The target is an HTH arsR-type domain-containing protein from Hyphomicrobiales.

Target sequence: MKPKKLTDNAEAAASLLTLMGNEKRLMIMSHLLDTEMSVGAIAEKVSLSQSALSQHLARLRNEELVETRRDRQMIYYTCKSEAVRKLLGTLEGIFEDA

Starting binder sequence: SLSMEELYERVMDAARRGDDAEFERAMDALEALVEASSPEELVAFMEKHNLGVEPNRNPYVVAMFFDALASKGYENYPLPAQQ

Modelled complex:
Amino acid sequence: MKPKKLTDNAEAAASLLTLMGNEKRLMIMSHLLDTEMSVGAIAEKVSLSQSALSQHLARLRNEELVETRRDRQMIYYTCKSEAVRKLLGTLEGIFEDA
Amino acid sequence: SLSMEELYERVMDAARRGDDAEFERAMDALEALVEASSPEELVAFMEKHNLGVEPNRNPYVVAMFFDALASKGYENYPLPAQQ
């Protein structure tokens, strides 16, 4: 699908913003862009218990914003979403100091 | 037709032995059963085994259960305090 205008994609845009509208999920996604990390590593970076983190990751994975890779007994997370990349880049620009 | 308990025990045994092939086979079987289970059954199992209560020794197993709950609409399901 190649939407032409935001008005044609308002529902999808609102859904993405709703999902990303959480401080911890923003931090999680910023760490996972172009990076692959285990649950333990992410939890340390964002100061969450592993259970609280796993719930956030489950929401993100259910909405296909993160992917997993299994390697023997380990699970790794990463984000390859261009929508997330662009959104996070825009947010950084909005809050950037001059 | 192994039960969720039997599959979970098989996964944990494989993990303790470092048997990656058996771990993956048991995890695939457990995952299939978990995907077919009701949210209530999953929550009861997670509570029984403290899969969301203490520091996770098996993050992969815990992630699988939370993924299943999320896919069934229980993304913010309350669990015992994790502090």

Every structure and effect on binding described here is a computed estimate, presumably reasonable but never measured.

## Mutant 1: E75A

E75A shortens a binder loop residue that lies against target R59 and forms a salt bridge with it, close to the like-charged target E63. Computed binding goes down sharply, and the starting binder remains the working design. The mutant cannot be placed reliably on the target, perhaps because alanine has neither the charge nor the reach to hold R59.

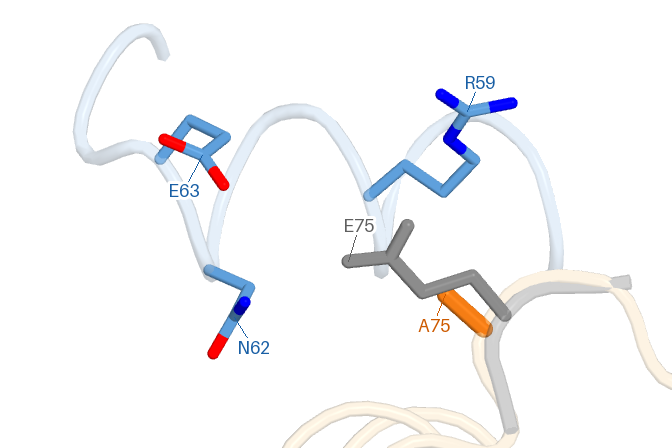
E75A beside target R59, N62 and E63, with the old side chain gray, the new one orange and target residues blue. Only one of the repeated predictions is pictured each time, with dashes for its possible hydrogen bonds; only those that persist from model to model count as bonds in the text.

## Mutant 2: F23M, Y60R, F66M

This mutant replaces three aromatic residues. F23 in helix 2 touches target R72 and Q73. In helix 4, Y60 hydrogen-bonds to target R70 and touches Q73 and I75, while F66 covers target S51, S54 and Q55. Predicted binding is far weaker, with no dependable arrangement of the complex. Lost ring packing or a new positive charge near R70 could be responsible.

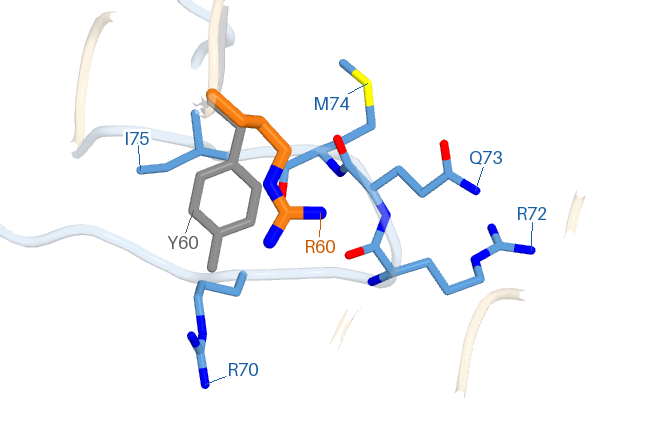
Y60R laid onto the earlier pose, near target R70, Q73 and I75.

## Mutant 3: D20Q

D20Q neutralizes a helix 2 residue that touches target R72 and hydrogen-bonds to target Q73. The predicted effect is negative. Glutamine still meets R72, but the bond to Q73 disappears, as does that between binder Y60 and target R70. A short acidic side chain may better suit this arginine-rich patch.

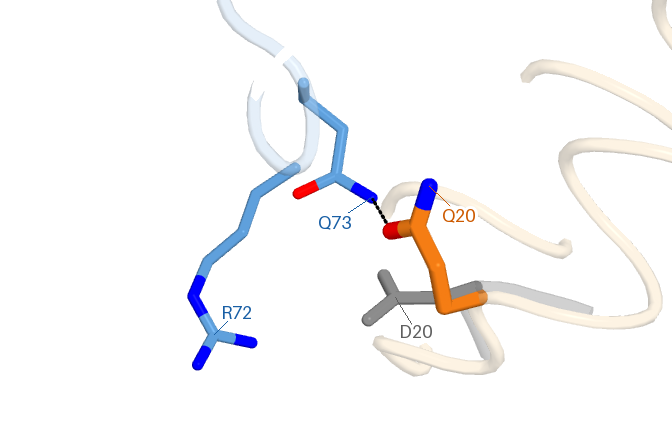
D20Q near target R72 and Q73, with the old binder laid onto the new pose.

## Mutant 4: E31I, F66L, E75A

E31I removes a salt bridge from helix 2 to target R70, F66L replaces the ring over target S51, S54 and Q55, and E75A removes the partner of target R59. Computed binding falls steeply, leaving no trustworthy contacts to inspect. E75A does similar damage alone, so this says little about the other substitutions.

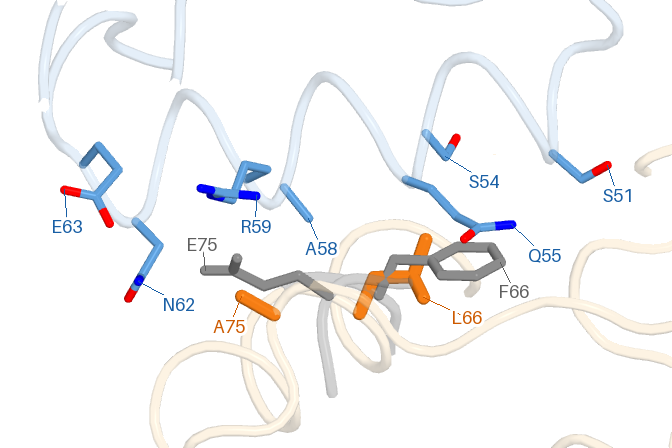
F66L and E75A with target S51, S54, Q55 and R59.

## Mutant 5: M27Y, Y60A, E75H

M27Y changes a helix 2 residue with no lasting target contact. Y60A removes the ring against target R70, Q73 and I75, and E75H replaces the acid paired with target R59. Predicted binding is stronger, and this becomes the working design.

Y27 now rests on R70, A60 makes a backbone-to-backbone hydrogen bond with Q73, and H75 stays against R59. Binder E24 gains a salt bridge to R70, and binder N58 replaces D20 in hydrogen-bonding to Q73. Alanine may let the backbones approach while Y27 covers the arginine, though no substitution can be credited alone.

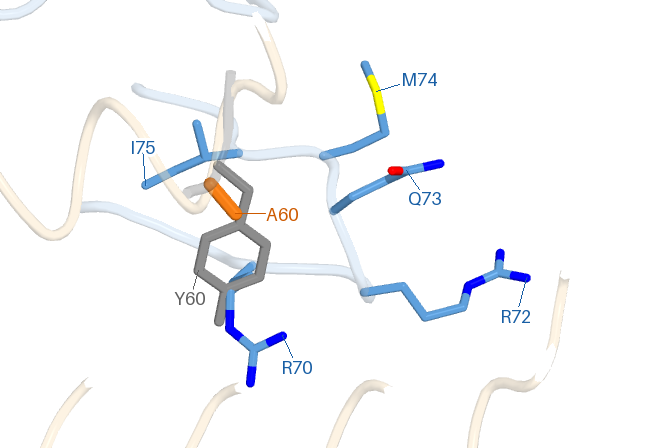
Y60A with target R70, Q73 and I75.

## Mutant 6: P78I

P78I alters a binder loop residue that has no consistent contact with the target. Computed binding is essentially unchanged, so proline stays. Isoleucine only grazes target Q55, probably too lightly to matter.

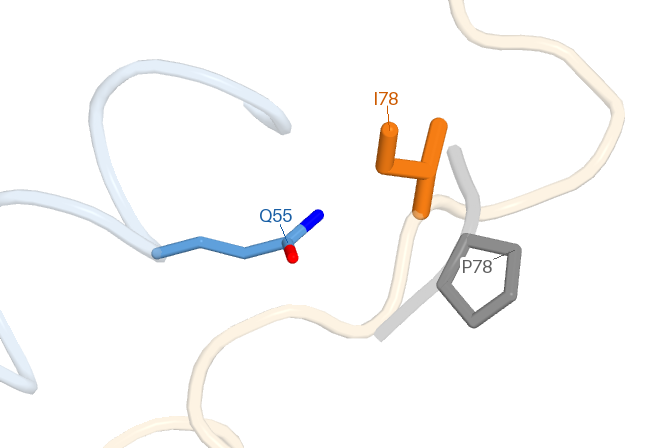
P78I beside target Q55.

## Mutant 7: F66L

F66L, now on its own, removes the helix 4 ring that covers target S51, S54 and Q55. Computed binding goes down. Leucine retains only the S54 contact, suggesting that this stretch of target helix needs a broad, flat side chain as well as a hydrophobic one.

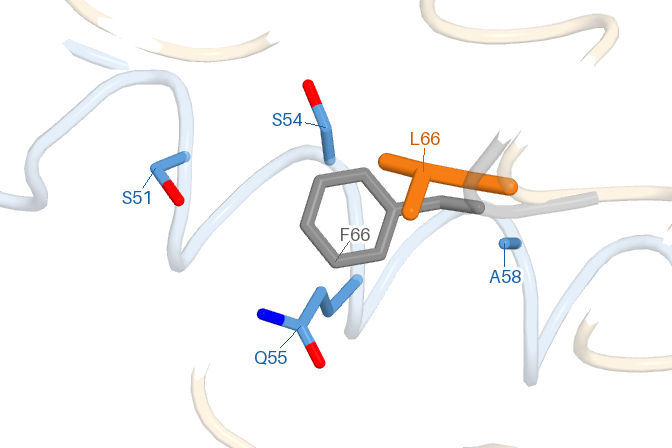
F66L facing target S51, S54, Q55 and A58.

## Mutant 8: A15E, E24Q, D28S

A15E adds an acid where helix 1 brushes target Q73. In helix 2, E24Q neutralizes a salt-bridge partner of target R70, and D28S removes an acid lightly touching that arginine. The predicted effect is strongly negative, and the binder's placement becomes uncertain. Stripping negative charge from around R70 is a plausible cause, although A15E may contribute.

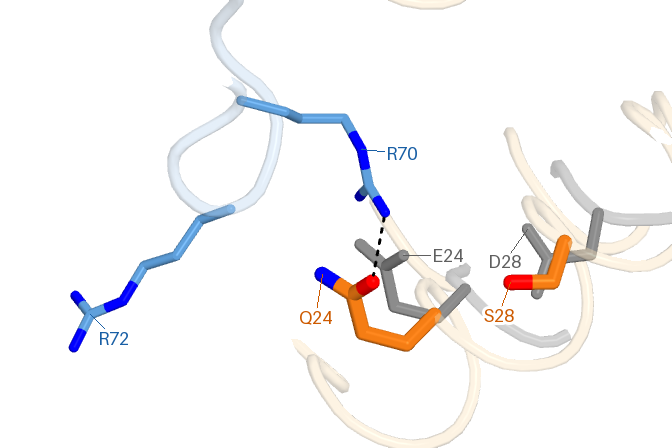
E24Q and D28S near target R70 and R72.

## Mutant 9: V62L

V62L enlarges a helix 4 residue in faint contact with target Q50 and S54. Predicted binding is weaker. Leucine makes similarly faint contact with target S51 and S54, so the contacts do not explain the loss.

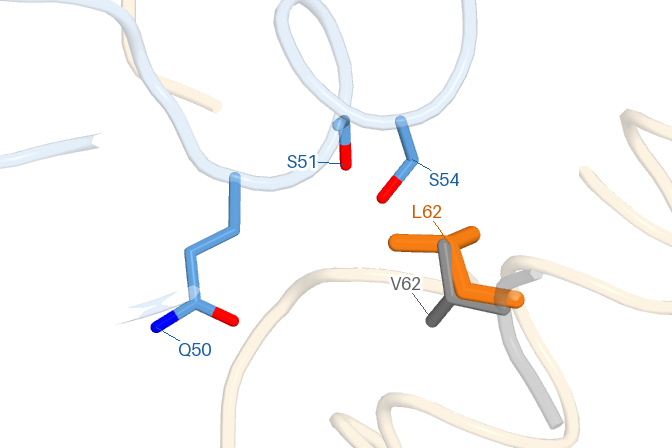
V62L beside target Q50, S51 and S54.

## Mutant 10: E24D, A70F, H75S

E24D shortens the acid paired with target R70, A70F enlarges a helix 4 residue against target A58 and N62, and H75S removes the ring on target R59. Together they lower computed binding.

D24 bridges to both target R70 and R72, and binder F70 adds contacts with target Q55 and R59. However, S75 loses touch with the target, and binder Y77 loses its backbone hydrogen bond to Q55. Such losses may outweigh the new contacts.

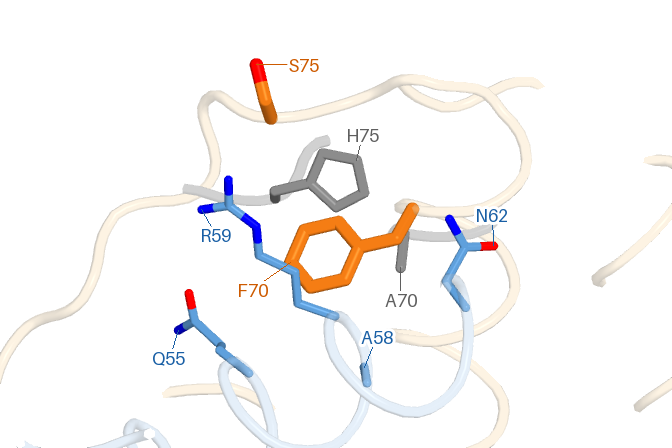
A70F and H75S with target Q55, A58, R59 and N62.

## Mutant 11: E24D

E24D alone shortens the helix 2 partner of target R70. The predicted effect is neutral, and the working design keeps glutamate. Aspartate preserves the salt bridge, suggesting that charge matters more than length here and that the previous loss involves A70F, H75S or both.

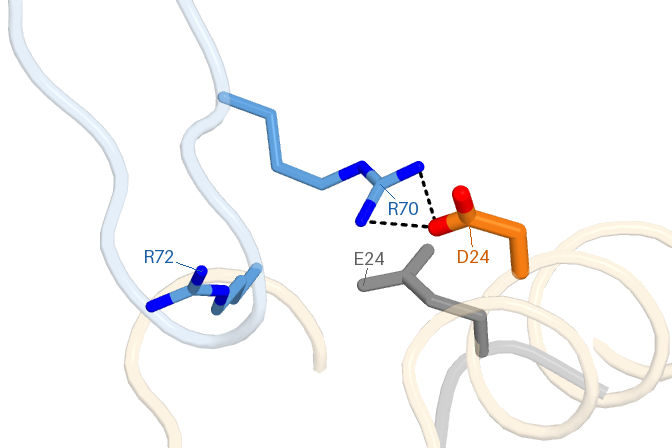
E24D near target R70 and R72.

## Mutant 12: N76D

N76D puts a negative charge on a binder loop residue that skims target Q55 and R59. Computed binding goes up, and the substitution joins the working design. D76 forms a salt bridge with R59, while binder N56 gains a hydrogen bond to target Q50. The likely benefit is that R59 regains an acidic partner with little change in side-chain shape.

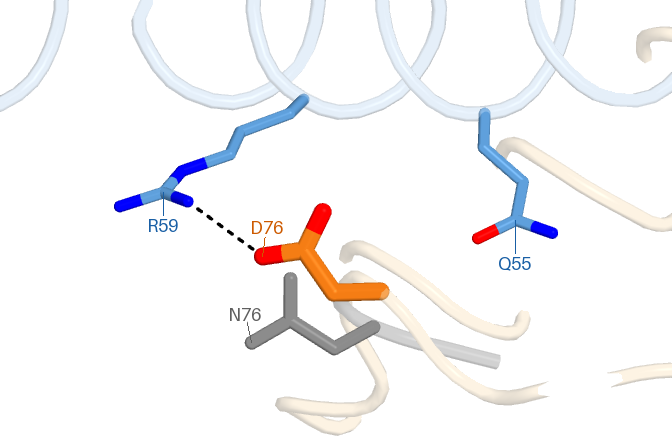
N76D beside target Q55 and R59.

## Mutant 13: H75Y

H75Y places a larger ring at the loop position lying against target R59. The predicted effect is positive, and tyrosine is carried forward. It keeps the R59 contact and adds a hydrogen bond to target N62. Its ring probably supports the arginine while its hydroxyl reaches farther than histidine can.

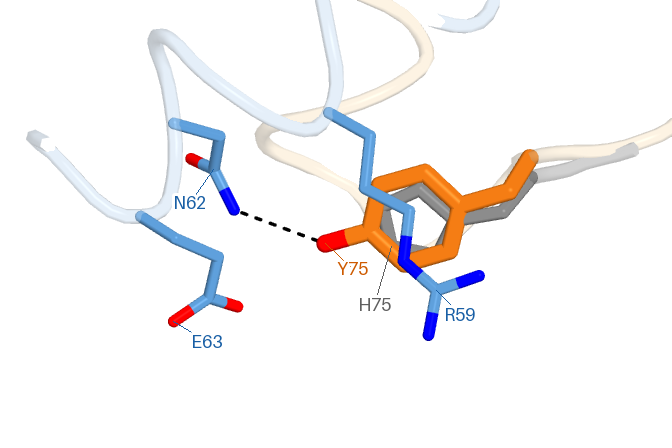
H75Y with target R59, N62 and E63.

## Mutant 14: A63Y, F66Y, D76L

A63Y enlarges a helix 4 residue against target I75, and F66Y adds a hydroxyl to the ring over target S51, S54 and Q55. D76L replaces the loop acid, which in the current working design only brushes target Q55 and R59. Predicted binding is much weaker.

Y63 hydrogen-bonds to target R61 and T68, and Y66 to S51, but L76 makes no lasting contact. The bonds from binder G52 to target S51 and binder Y75 to target N62 vanish. The added bulk may shift the binder enough to spoil existing interactions.

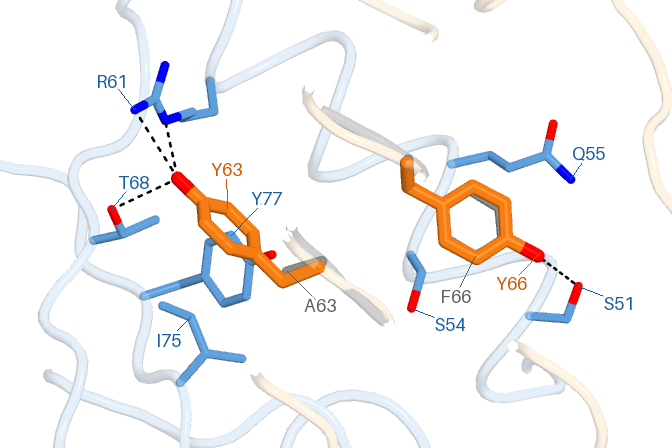
F66Y and A63Y among target S51, S54, Q55, R61, T68 and I75.

## Mutant 15: P55S, N58H, A70Y

P55S changes a loop residue with no regular target contact, N58H changes one resting on target Q73, and A70Y enlarges the alanine against target A58 and N62. Computed binding drops a long way.

S55 grazes target Q50 and S51, H58 stays on Q73, and Y70 additionally reaches target R59. Despite some new contacts elsewhere, binder D20 and E24 lose their salt bridges and G52 its backbone bond. Tyrosine may push the binder out of position, but its effect is not isolated.

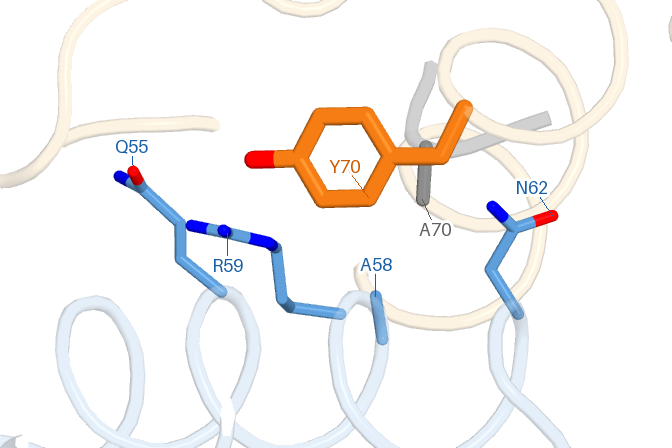
A70Y facing target Q55, A58, R59 and N62.

## Mutant 16: P55L, A60F, L79V

P55L and L79V alter loop residues with little target contact, L79 just reaching target S51. A60F enlarges the residue that touches target R70 and bonds to the backbone of target Q73. The predicted effect is heavily negative, and no credible complex emerges. Phenylalanine might obstruct the backbone bond, although the starting binder accommodates tyrosine here and the loop substitutions could also matter.

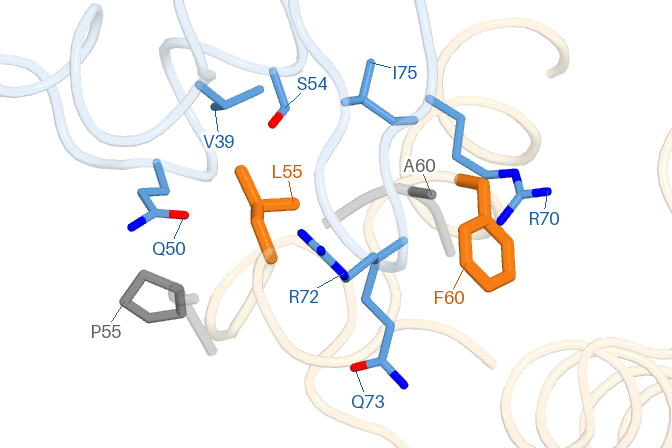
A60F and P55L with target V39, Q50, R70 and Q73.

## Mutant 17: N58H

N58H by itself replaces the loop amide resting on target Q73. Predicted binding weakens. Histidine hardly meets Q73, and binder D20 loses its salt bridge to target R72, although binder D28 gains one to target R70. The compact asparagine seems to fit this target loop better.

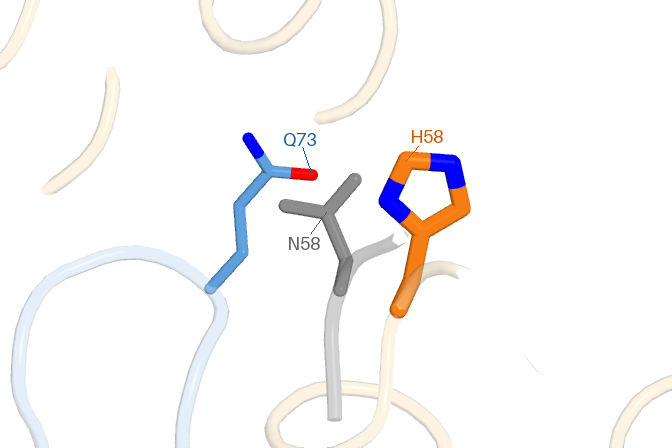
N58H beside target Q73.

## Mutant 18: E24D, A60E, A70L

E24D shortens the partner of target R70, A60E puts an acid against target R70 and Q73, and A70L adds bulk against target A58 and N62. Computed binding goes down markedly, and the new contacts cannot be assigned. Since E24D is neutral in an earlier working design, crowding at one or both alanine sites is the likelier cause.

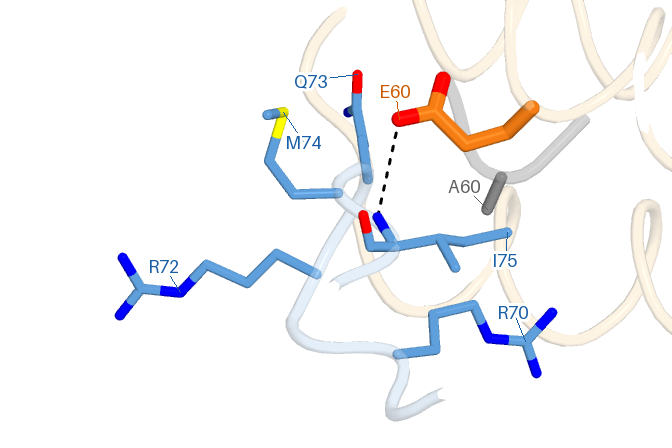
A60E near target R70, R72 and Q73.

## Mutant 19: A70K

A70K introduces a long, positive side chain where helix 4 meets target A58 and N62. Predicted binding is far weaker, with no settled position for the binder. Lysine may be both too large and repelled by target R59 and R61. A size limit would also fit the losses in mutants carrying phenylalanine, tyrosine or leucine here.

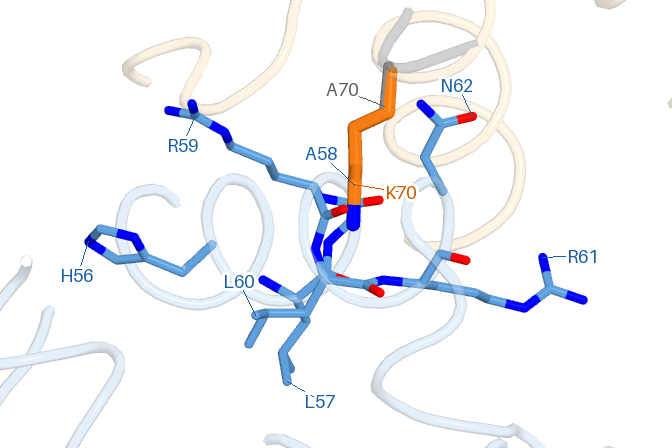
A70K laid onto the earlier pose, near target A58, R59, R61 and N62.

## What the predictions favor

The best design overall is mutant 13, which carries M27Y, Y60A, E75Y and N76D relative to the start. Its predicted binding is far stronger than the starting binder's, and its interface is modelled with confidence.

Final binder sequence: SLSMEELYERVMDAARRGDDAEFERAYDALEALVEASSPEELVAFMEKHNLGVEPNRNPAVVAMFFDALASKGYYDYPLPAQQ

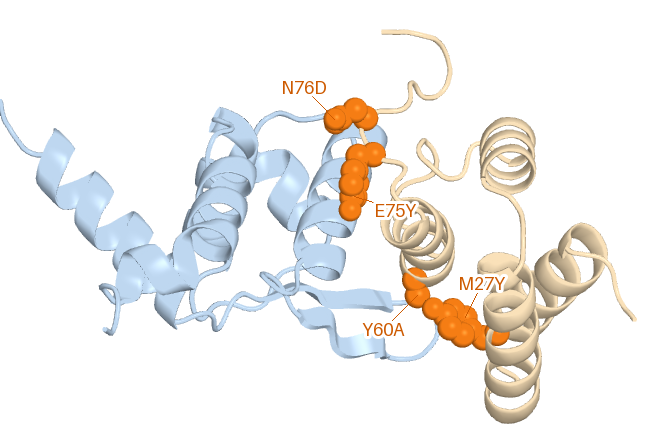
The final complex, with the target pale blue, the binder pale orange and side chains that differ from the start as orange spheres.

The predictions favor meeting this target's arginines with acids and rings. Binder D20 and F23 engage target R72, an acid at binder position 24 and Y27 engage target R70, and binder D67 pairs with target R61. Target R59 is best served by binder Y75, which also bonds to target N62, with an acid at position 76, although that salt bridge does not persist in the final model.

Elsewhere on the binder, they favor phenylalanine at 66 over target S51, S54 and Q55, and asparagine at 58 against target Q73. Alanine appears to suit positions 60, 63 and 70, though only at 70 does a single substitution support this.

The changes to avoid are cutting position 75 down to a small residue, removing acids near the arginines, and adding bulk or positive charge at position 70. New side-chain contacts also appear to be a poor trade when they cost the backbone hydrogen bonds that the binder makes to target S51 or Q55.